# Mutating a nanobody against a DUF4258 domain-containing protein

The target is a DUF4258 domain-containing protein from Cyanophyceae.

Target sequence: MNSAEKSALIVELAQLGIKHTPEKIVKIAKQADGKIVFLEEGNSDSGLQHILKEHSLEFADQGIKQNQIPDVIITALTEGKMIGYQGRKKTRIIYEVNFNGKTHYIALTVSDNGYIVGANPRTYP

Starting nanobody, numbered sequentially: QVQLQESGGGLVQPGGSLRLSCAASGSTFSNNNFGWYRQPPGKQREWVATIYSSGGAIYADSVKGRFAISRDNAKNTVYLQMNDLKPEDTAVYYCNAANFITNSWGQGTQVTVSS

Computed backbone of the complex, before any changes:
């Protein structure tokens, strides 16, 4: 994604009245249904900082380096297949995604407005 | 909940200026993004400007250079300074507050640009 494409999506977030912090957006993309999903630097409770704090070692165990975590998350949401749910609540969706030539399973919590709250890798579907 | 109260609308001649205010009450003002939107007669509501919690601002192309959005965190108020007004700026102007949980709208204030 080039800088102009990223900027256009950020303008679209503003047009829709979606809360965001443009300078802290790490990754942003539009899903096939038109929903904009975005990963911010966040804090200890949500976003990239939260994901790194809680799950960076789990990602590393699966061969996903810390600097690749934003890419695998966005790839899962744009190119992955939804295959199930983690837990009993429907807020955490499991995606099957091919990344760096391997199949991965990533559970993702995305808010209604497209903010990526959390992500964890799984060793099984 | 954020409650929003707009003011400052009215009748103005082309080329004139007007300053809209949006007083916010309730939740934490500084954590919100605020926006101005407008609904021209017979048209859908359109985005005008956004001011981020950081103070940065972005504008629709149609108002760049003529309008300025600002915020005063001490007064919990957002402003829209509108200069060089044109008949096509005629609309009901709405203030919006967005935080991580909620999205709140004001009741609107009428701006009419006519000779």

All structures and outcomes here are computed predictions, and none has been checked by experiment.

## Trial 1: Ile58Arg

Ile58, in the nanobody's CDR2, rests against target Ala14. Changing it to arginine is predicted to be very harmful. No reliable binding pose emerges, perhaps because a long, charged side chain suits this nonpolar spot poorly.

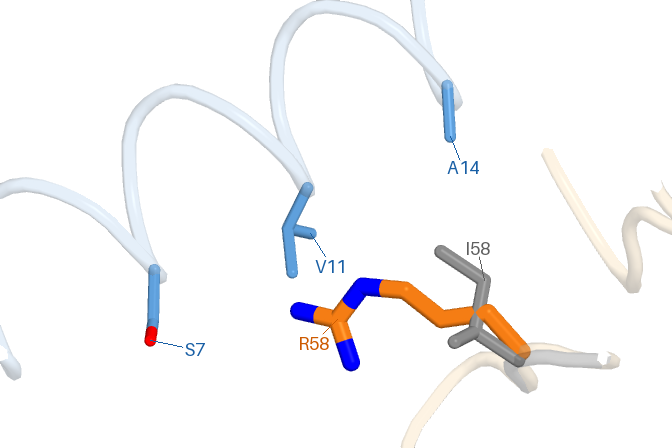
Ile58Arg overlaid on the parent pose, with the old side chain gray, the new one orange, and target Ser7, Val11 and Ala14 blue. Each close-up shows one of several predicted models, with close polar atoms joined by dashes; the discussion ignores those that don't recur across predictions.

## Trial 2: Tyr52Phe

Tyr52 in CDR2 lies against target His20 and Pro22 and hydrogen-bonds to His20. With phenylalanine, computed binding goes down sharply, and the nanobody's placement becomes uncertain. Only the hydroxyl has been removed, so its hydrogen bond probably matters.

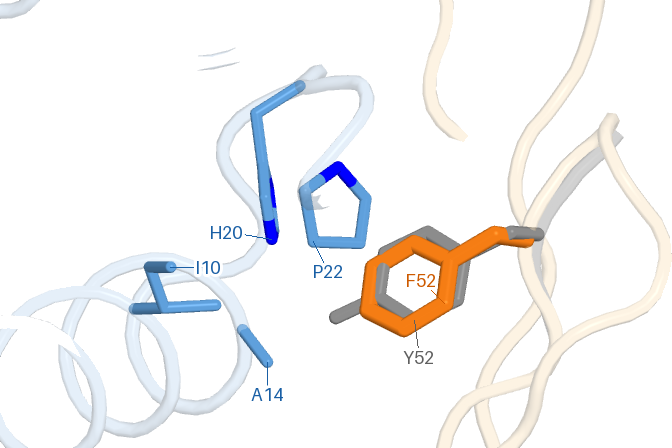
Tyr52Phe beside target Ile10, Ala14, His20 and Pro22.

## Trial 3: Asn33Val, Asn99Arg and Asn103Tyr

Asn33 in CDR1 hydrogen-bonds to target Lys19 and the His20 backbone. In CDR3, Asn99 grazes Lys19, and Asn103 bonds to the target's Gly17 backbone. The modelled interface deteriorates badly, leaving no convincing pose. Valine cannot make Asn33's side-chain hydrogen bonds, but any of the three mutations could be responsible.

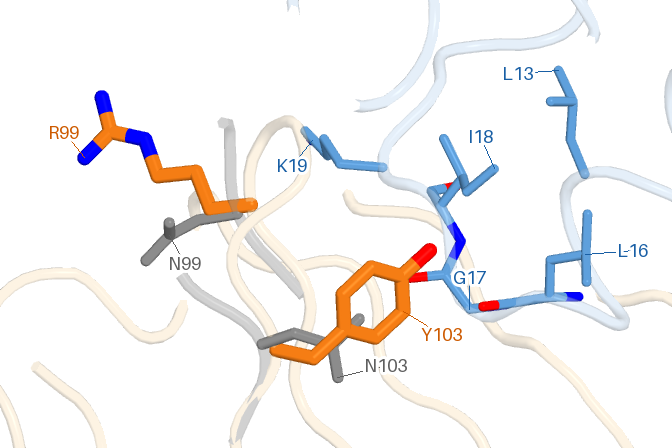
Asn103Tyr and Asn99Arg overlaid on the parent pose, near target Leu16, Gly17, Ile18 and Lys19.

## Trial 4: Asn32Gly, Ser54Thr and Ala98Glu

Ala98 in CDR3 sits against target Lys19, while Asn32 (CDR1) and Ser54 (CDR2) only brush target Lys19 and Glu23, respectively. The modelled interaction gets much weaker, with no dependable pose. Glutamate might crowd Lys19 despite their opposite charges, though its effect is not isolated.

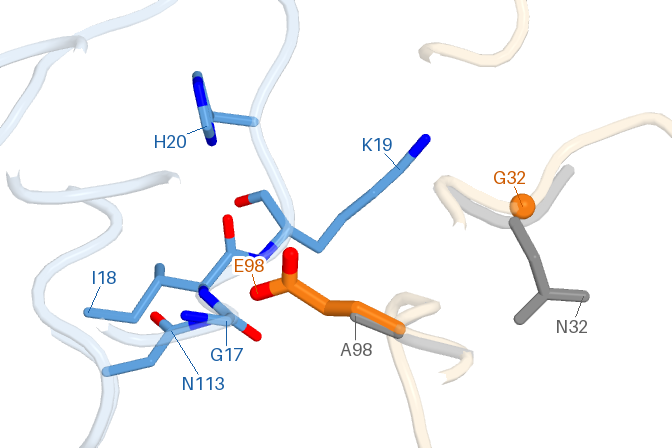
Ala98Glu and Asn32Gly overlaid on the parent pose, near target Gly17, Lys19, His20 and Asn113.

## Trial 5: Ile58Met

Methionine replaces the CDR2 isoleucine that touches target Ala14. The mutation is predicted to be harmless but brings no gain, so Ile58 stays. Met58 leans on target Val11 instead, apparently trading one hydrophobic contact for another.

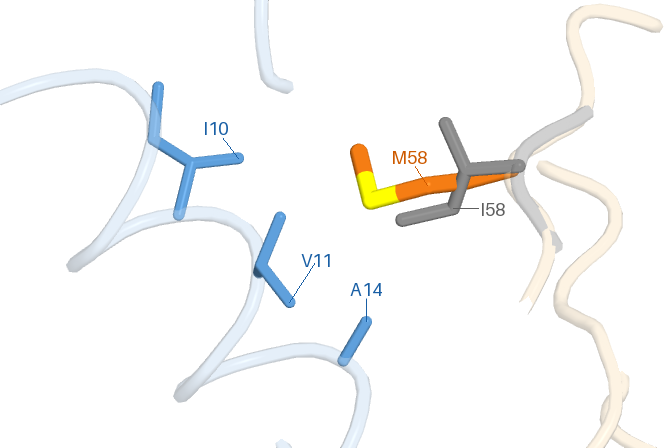
Ile58Met beside target Ile10, Val11 and Ala14.

## Trial 6: Ile58Asp

The same isoleucine next to target Ala14 now becomes aspartate. Computed binding drops steeply, and no trustworthy pose remains. With both charges harmful and methionine tolerated, this position seems to prefer a nonpolar side chain.

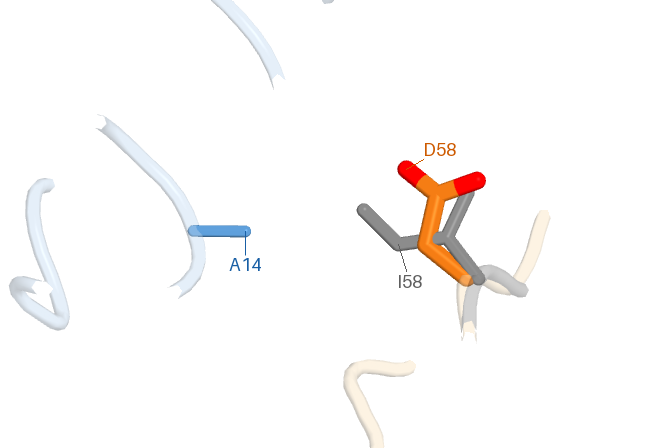
Ile58Asp overlaid on the parent pose, next to target Ala14.

## Trial 7: Asn33His, Tyr52Phe and Phe100Trp

Nanobody Asn33 bonds to target Lys19 and His20, Tyr52 meets His20 and Pro22, and Phe100 in CDR3 rests on target Tyr115. The combination is predicted to be very harmful, and the complex cannot be placed reliably. Tyr52Phe does that alone, so little can be learned about the other two mutations.

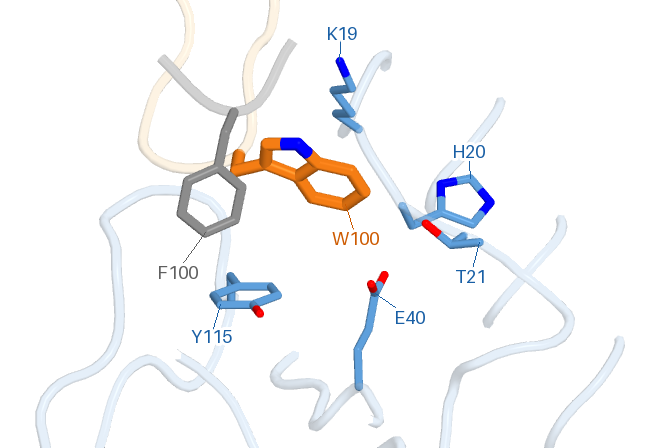
Phe100Trp with target Lys19, His20, Thr21, Glu40 and Tyr115.

## Trial 8: Thr50Glu, Tyr52His and Phe100Trp

Thr50 in CDR2 skims target Ala14, while nanobody Tyr52 contacts His20 and Pro22, and Phe100 contacts Tyr115. The modelled interface deteriorates severely and has no clear pose. A charge near Ala14, a shorter reach at position 52 or tryptophan's bulk could each contribute.

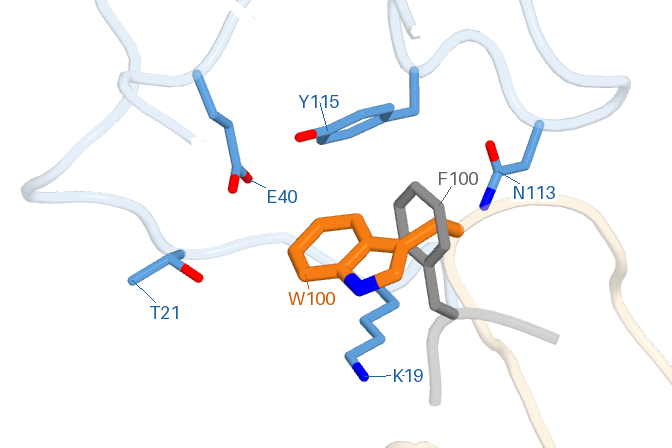
Phe100Trp with target Lys19, Thr21, Glu40, Asn113 and Tyr115.

## Trial 9: Asn33Asp, Phe100Tyr and Asn103Arg

The parent sequence is still the starting nanobody, whose Asn33 bonds to target Lys19 and His20, Phe100 touches Tyr115, and Asn103 bonds to the Gly17 backbone. The modelled interaction gets stronger, and this variant becomes the parent sequence.

Asp33 forms a salt bridge with Lys19 and keeps the His20 backbone bond. Tyr100 lies against target Lys19, Glu40 and Tyr115, hydrogen-bonds to Thr21 and Glu40, and bonds through its backbone to Ser111. Arg103 stretches over target Gly17 and Ile18, bonding to the Leu16 backbone and Asn113.

Elsewhere, nanobody Ser53 gains a hydrogen bond to Lys19, while Trp47 and Ile58 lose contact with target Val11 and Ala14, respectively. The new polar network probably outweighs those losses, but no single mutation can take the credit.

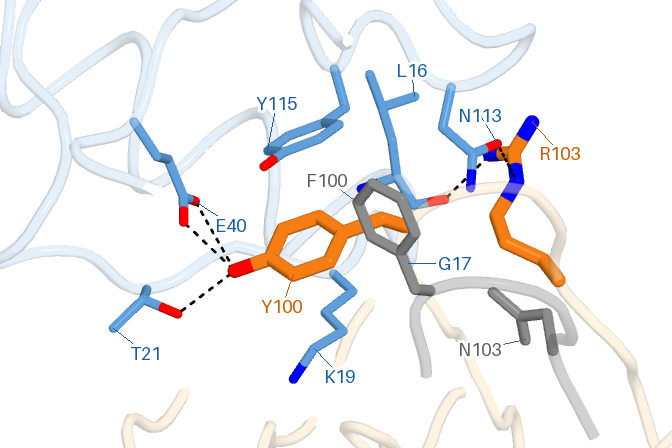
Phe100Tyr and Asn103Arg among target Leu16, Gly17, Lys19, Thr21, Glu40, Asn113 and Tyr115.

## Trial 10: Tyr52Asp

Aspartate replaces the CDR2 tyrosine that covers target His20 and Pro22. Computed binding goes down. Asp52 finds no lasting partner, and nanobody Asn31, Asp33 and Trp47 lose their respective contacts with Lys19, the His20 backbone and Ala14. Together with Tyr52Phe, this suggests the site needs both the ring and its hydroxyl.

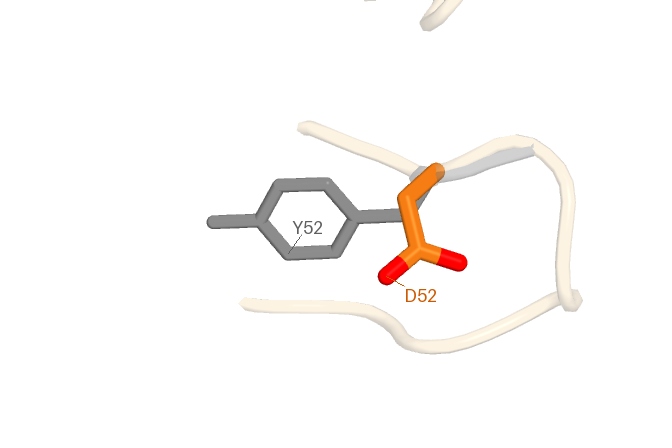
Tyr52Asp with the parent overlaid on the new pose and no target residue near enough to draw.

## Trial 11: Ile101Phe

Ile101 in CDR3 makes only glancing contact with target Ser111, Asp112 and Asn113. With phenylalanine, the modelled interface improves, and the mutation joins the parent sequence. Phe101 settles against target Ser111 and Val117, so the larger ring likely fills space that isoleucine leaves open.

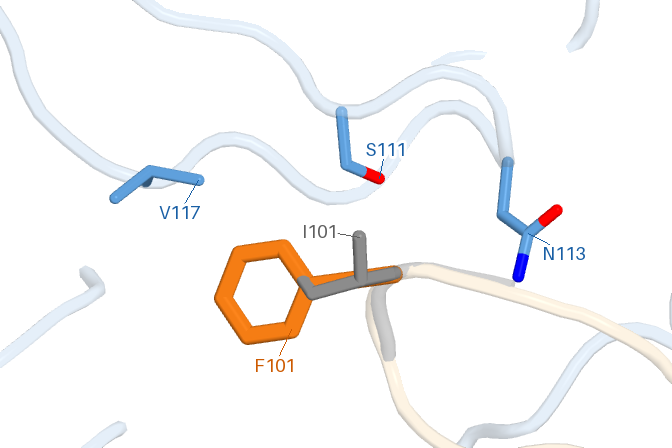
Ile101Phe beside target Ser111, Asn113 and Val117.

## Trial 12: Asn31Arg, Asn32Thr and Thr102Asp

In CDR1, Asn31 bonds through its backbone to target Lys19, which Asn32 grazes. Thr102 in CDR3 just reaches target Asn113. The set is predicted to be harmful. Arg31 and Asp102 keep the old contacts, while Thr32 has no steady partner. Nanobody Asp33 loses its His20 backbone bond, and Tyr100 loses a contact that the current parent makes with target Phe38, hinting that the loops shift.

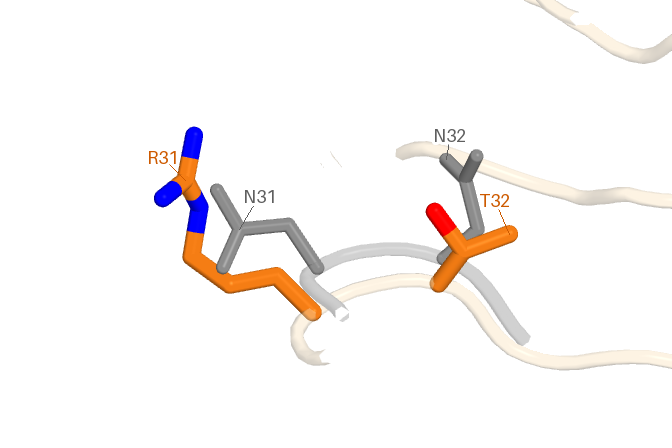
Asn31Arg and Asn32Thr, with no target residue close enough to show.

## Trial 13: Asn99Tyr

In the parent sequence, the backbone of CDR3 Asn99 hydrogen-bonds to target Asn113. With tyrosine, the modelled interaction gets far weaker. Tyr99 loses that bond and only brushes Lys19, and neighboring Tyr100 loses its bond to Thr21 and its packing against Phe38 and Glu40. Nanobody Thr50 gains contact with Ala14, but the bulky ring seems to push CDR3 out of place.

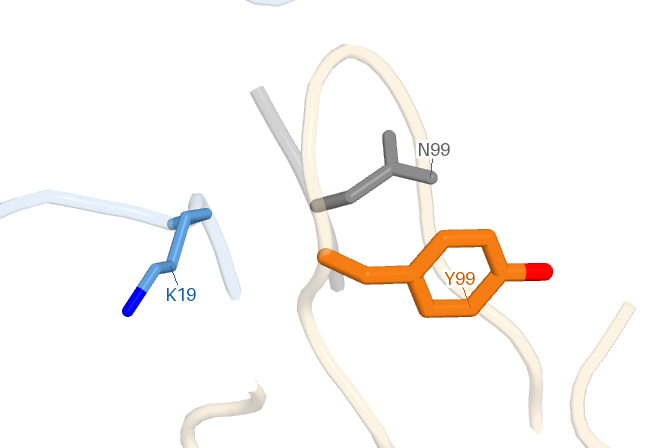
Asn99Tyr next to target Lys19.

## Trial 14: Arg103Tyr

Arg103 in CDR3 runs along target Gly17, Ile18 and Asn113, bonding to Asn113 and the Leu16 backbone. Computed binding goes down with tyrosine, which retains only packing against Asn113. A rigid ring probably cannot match arginine's reach and multiple hydrogen-bond donors.

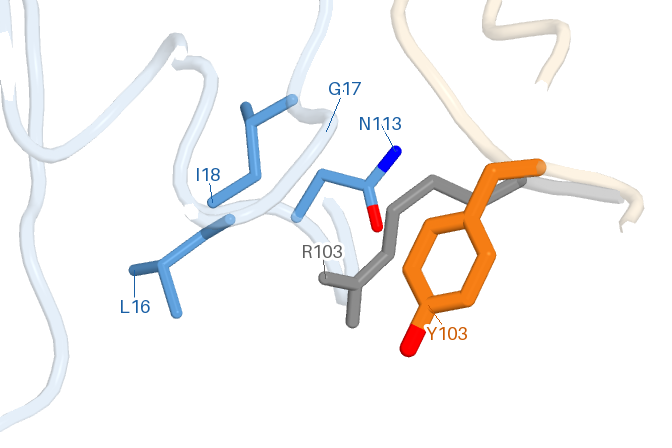
Arg103Tyr with target Leu16, Gly17, Ile18 and Asn113.

## Trial 15: Asp33Trp, Tyr100Phe and Arg103Phe

Nanobody Asp33 pairs with target Lys19, Tyr100 bonds to Thr21 and Glu40, and Arg103 bonds to Leu16 and Asn113. The modelled interface deteriorates drastically, with no credible pose. Removing the carboxylate, hydroxyl and guanidinium together likely dismantles the polar network, though their shares cannot be separated.

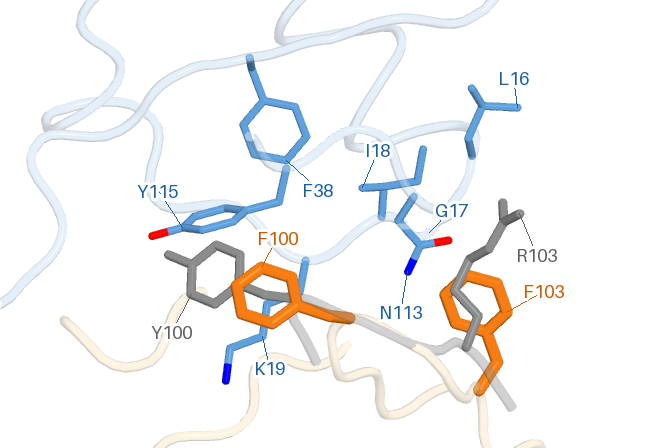
Tyr100Phe and Arg103Phe near target Leu16, Lys19, Phe38, Asn113 and Tyr115.

## Trial 16: Asp33Glu, Asn96Tyr and Tyr100Asn

Nanobody Asp33 holds target Lys19, Asn96 in CDR3 skims Gly17, and Tyr100 nestles among Lys19, Phe38, Glu40 and Tyr115. These mutations are predicted to be very harmful. Without a reliable pose, contacts cannot explain why, although losing the Tyr100 ring and adding bulk at position 96 are plausible causes.

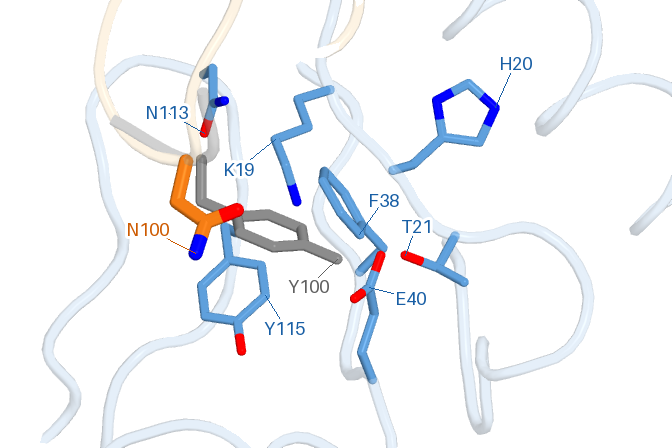
Tyr100Asn near target Lys19, Thr21, Phe38, Glu40 and Tyr115.

## What this target wants from a binder

The best design carries Asn33Asp, Phe100Tyr, Ile101Phe and Asn103Arg, and its modelled interface is confidently predicted and far better than the starting one.

Final sequence: QVQLQESGGGLVQPGGSLRLSCAASGSTFSNNDFGWYRQPPGKQREWVATIYSSGGAIYADSVKGRFAISRDNAKNTVYLQMNDLKPEDTAVYYCNAANYFTRSWGQGTQVTVSS

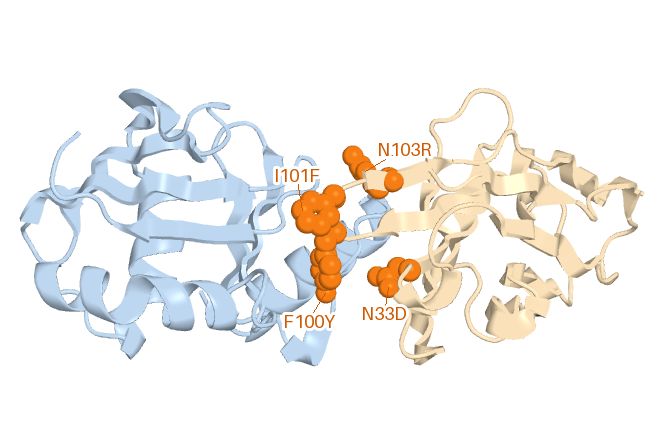
The final complex, with the target pale blue, the nanobody pale orange and the mutated side chains as orange spheres.

The predictions favor a binder that surrounds target Lys19, with aspartate at 33 for the salt bridge, hydrogen bonds from Ser53 and the Asn31 backbone, and a small Ala98 alongside. In CDR3, they favor tyrosine at 100 for packing and hydrogen bonding, an aromatic ring at 101 against target Ser111 and Val117, and arginine at 103 to reach Leu16 and Asn113. Position 52 does best as tyrosine, while framework Tyr37 and Trp47, never varied, hold the target helix around Ala14 and Gln15.

The predictions disfavor replacing Tyr52 or Arg103, putting a bulky ring at 99 and, at least in the starting nanobody, placing either charge at 58.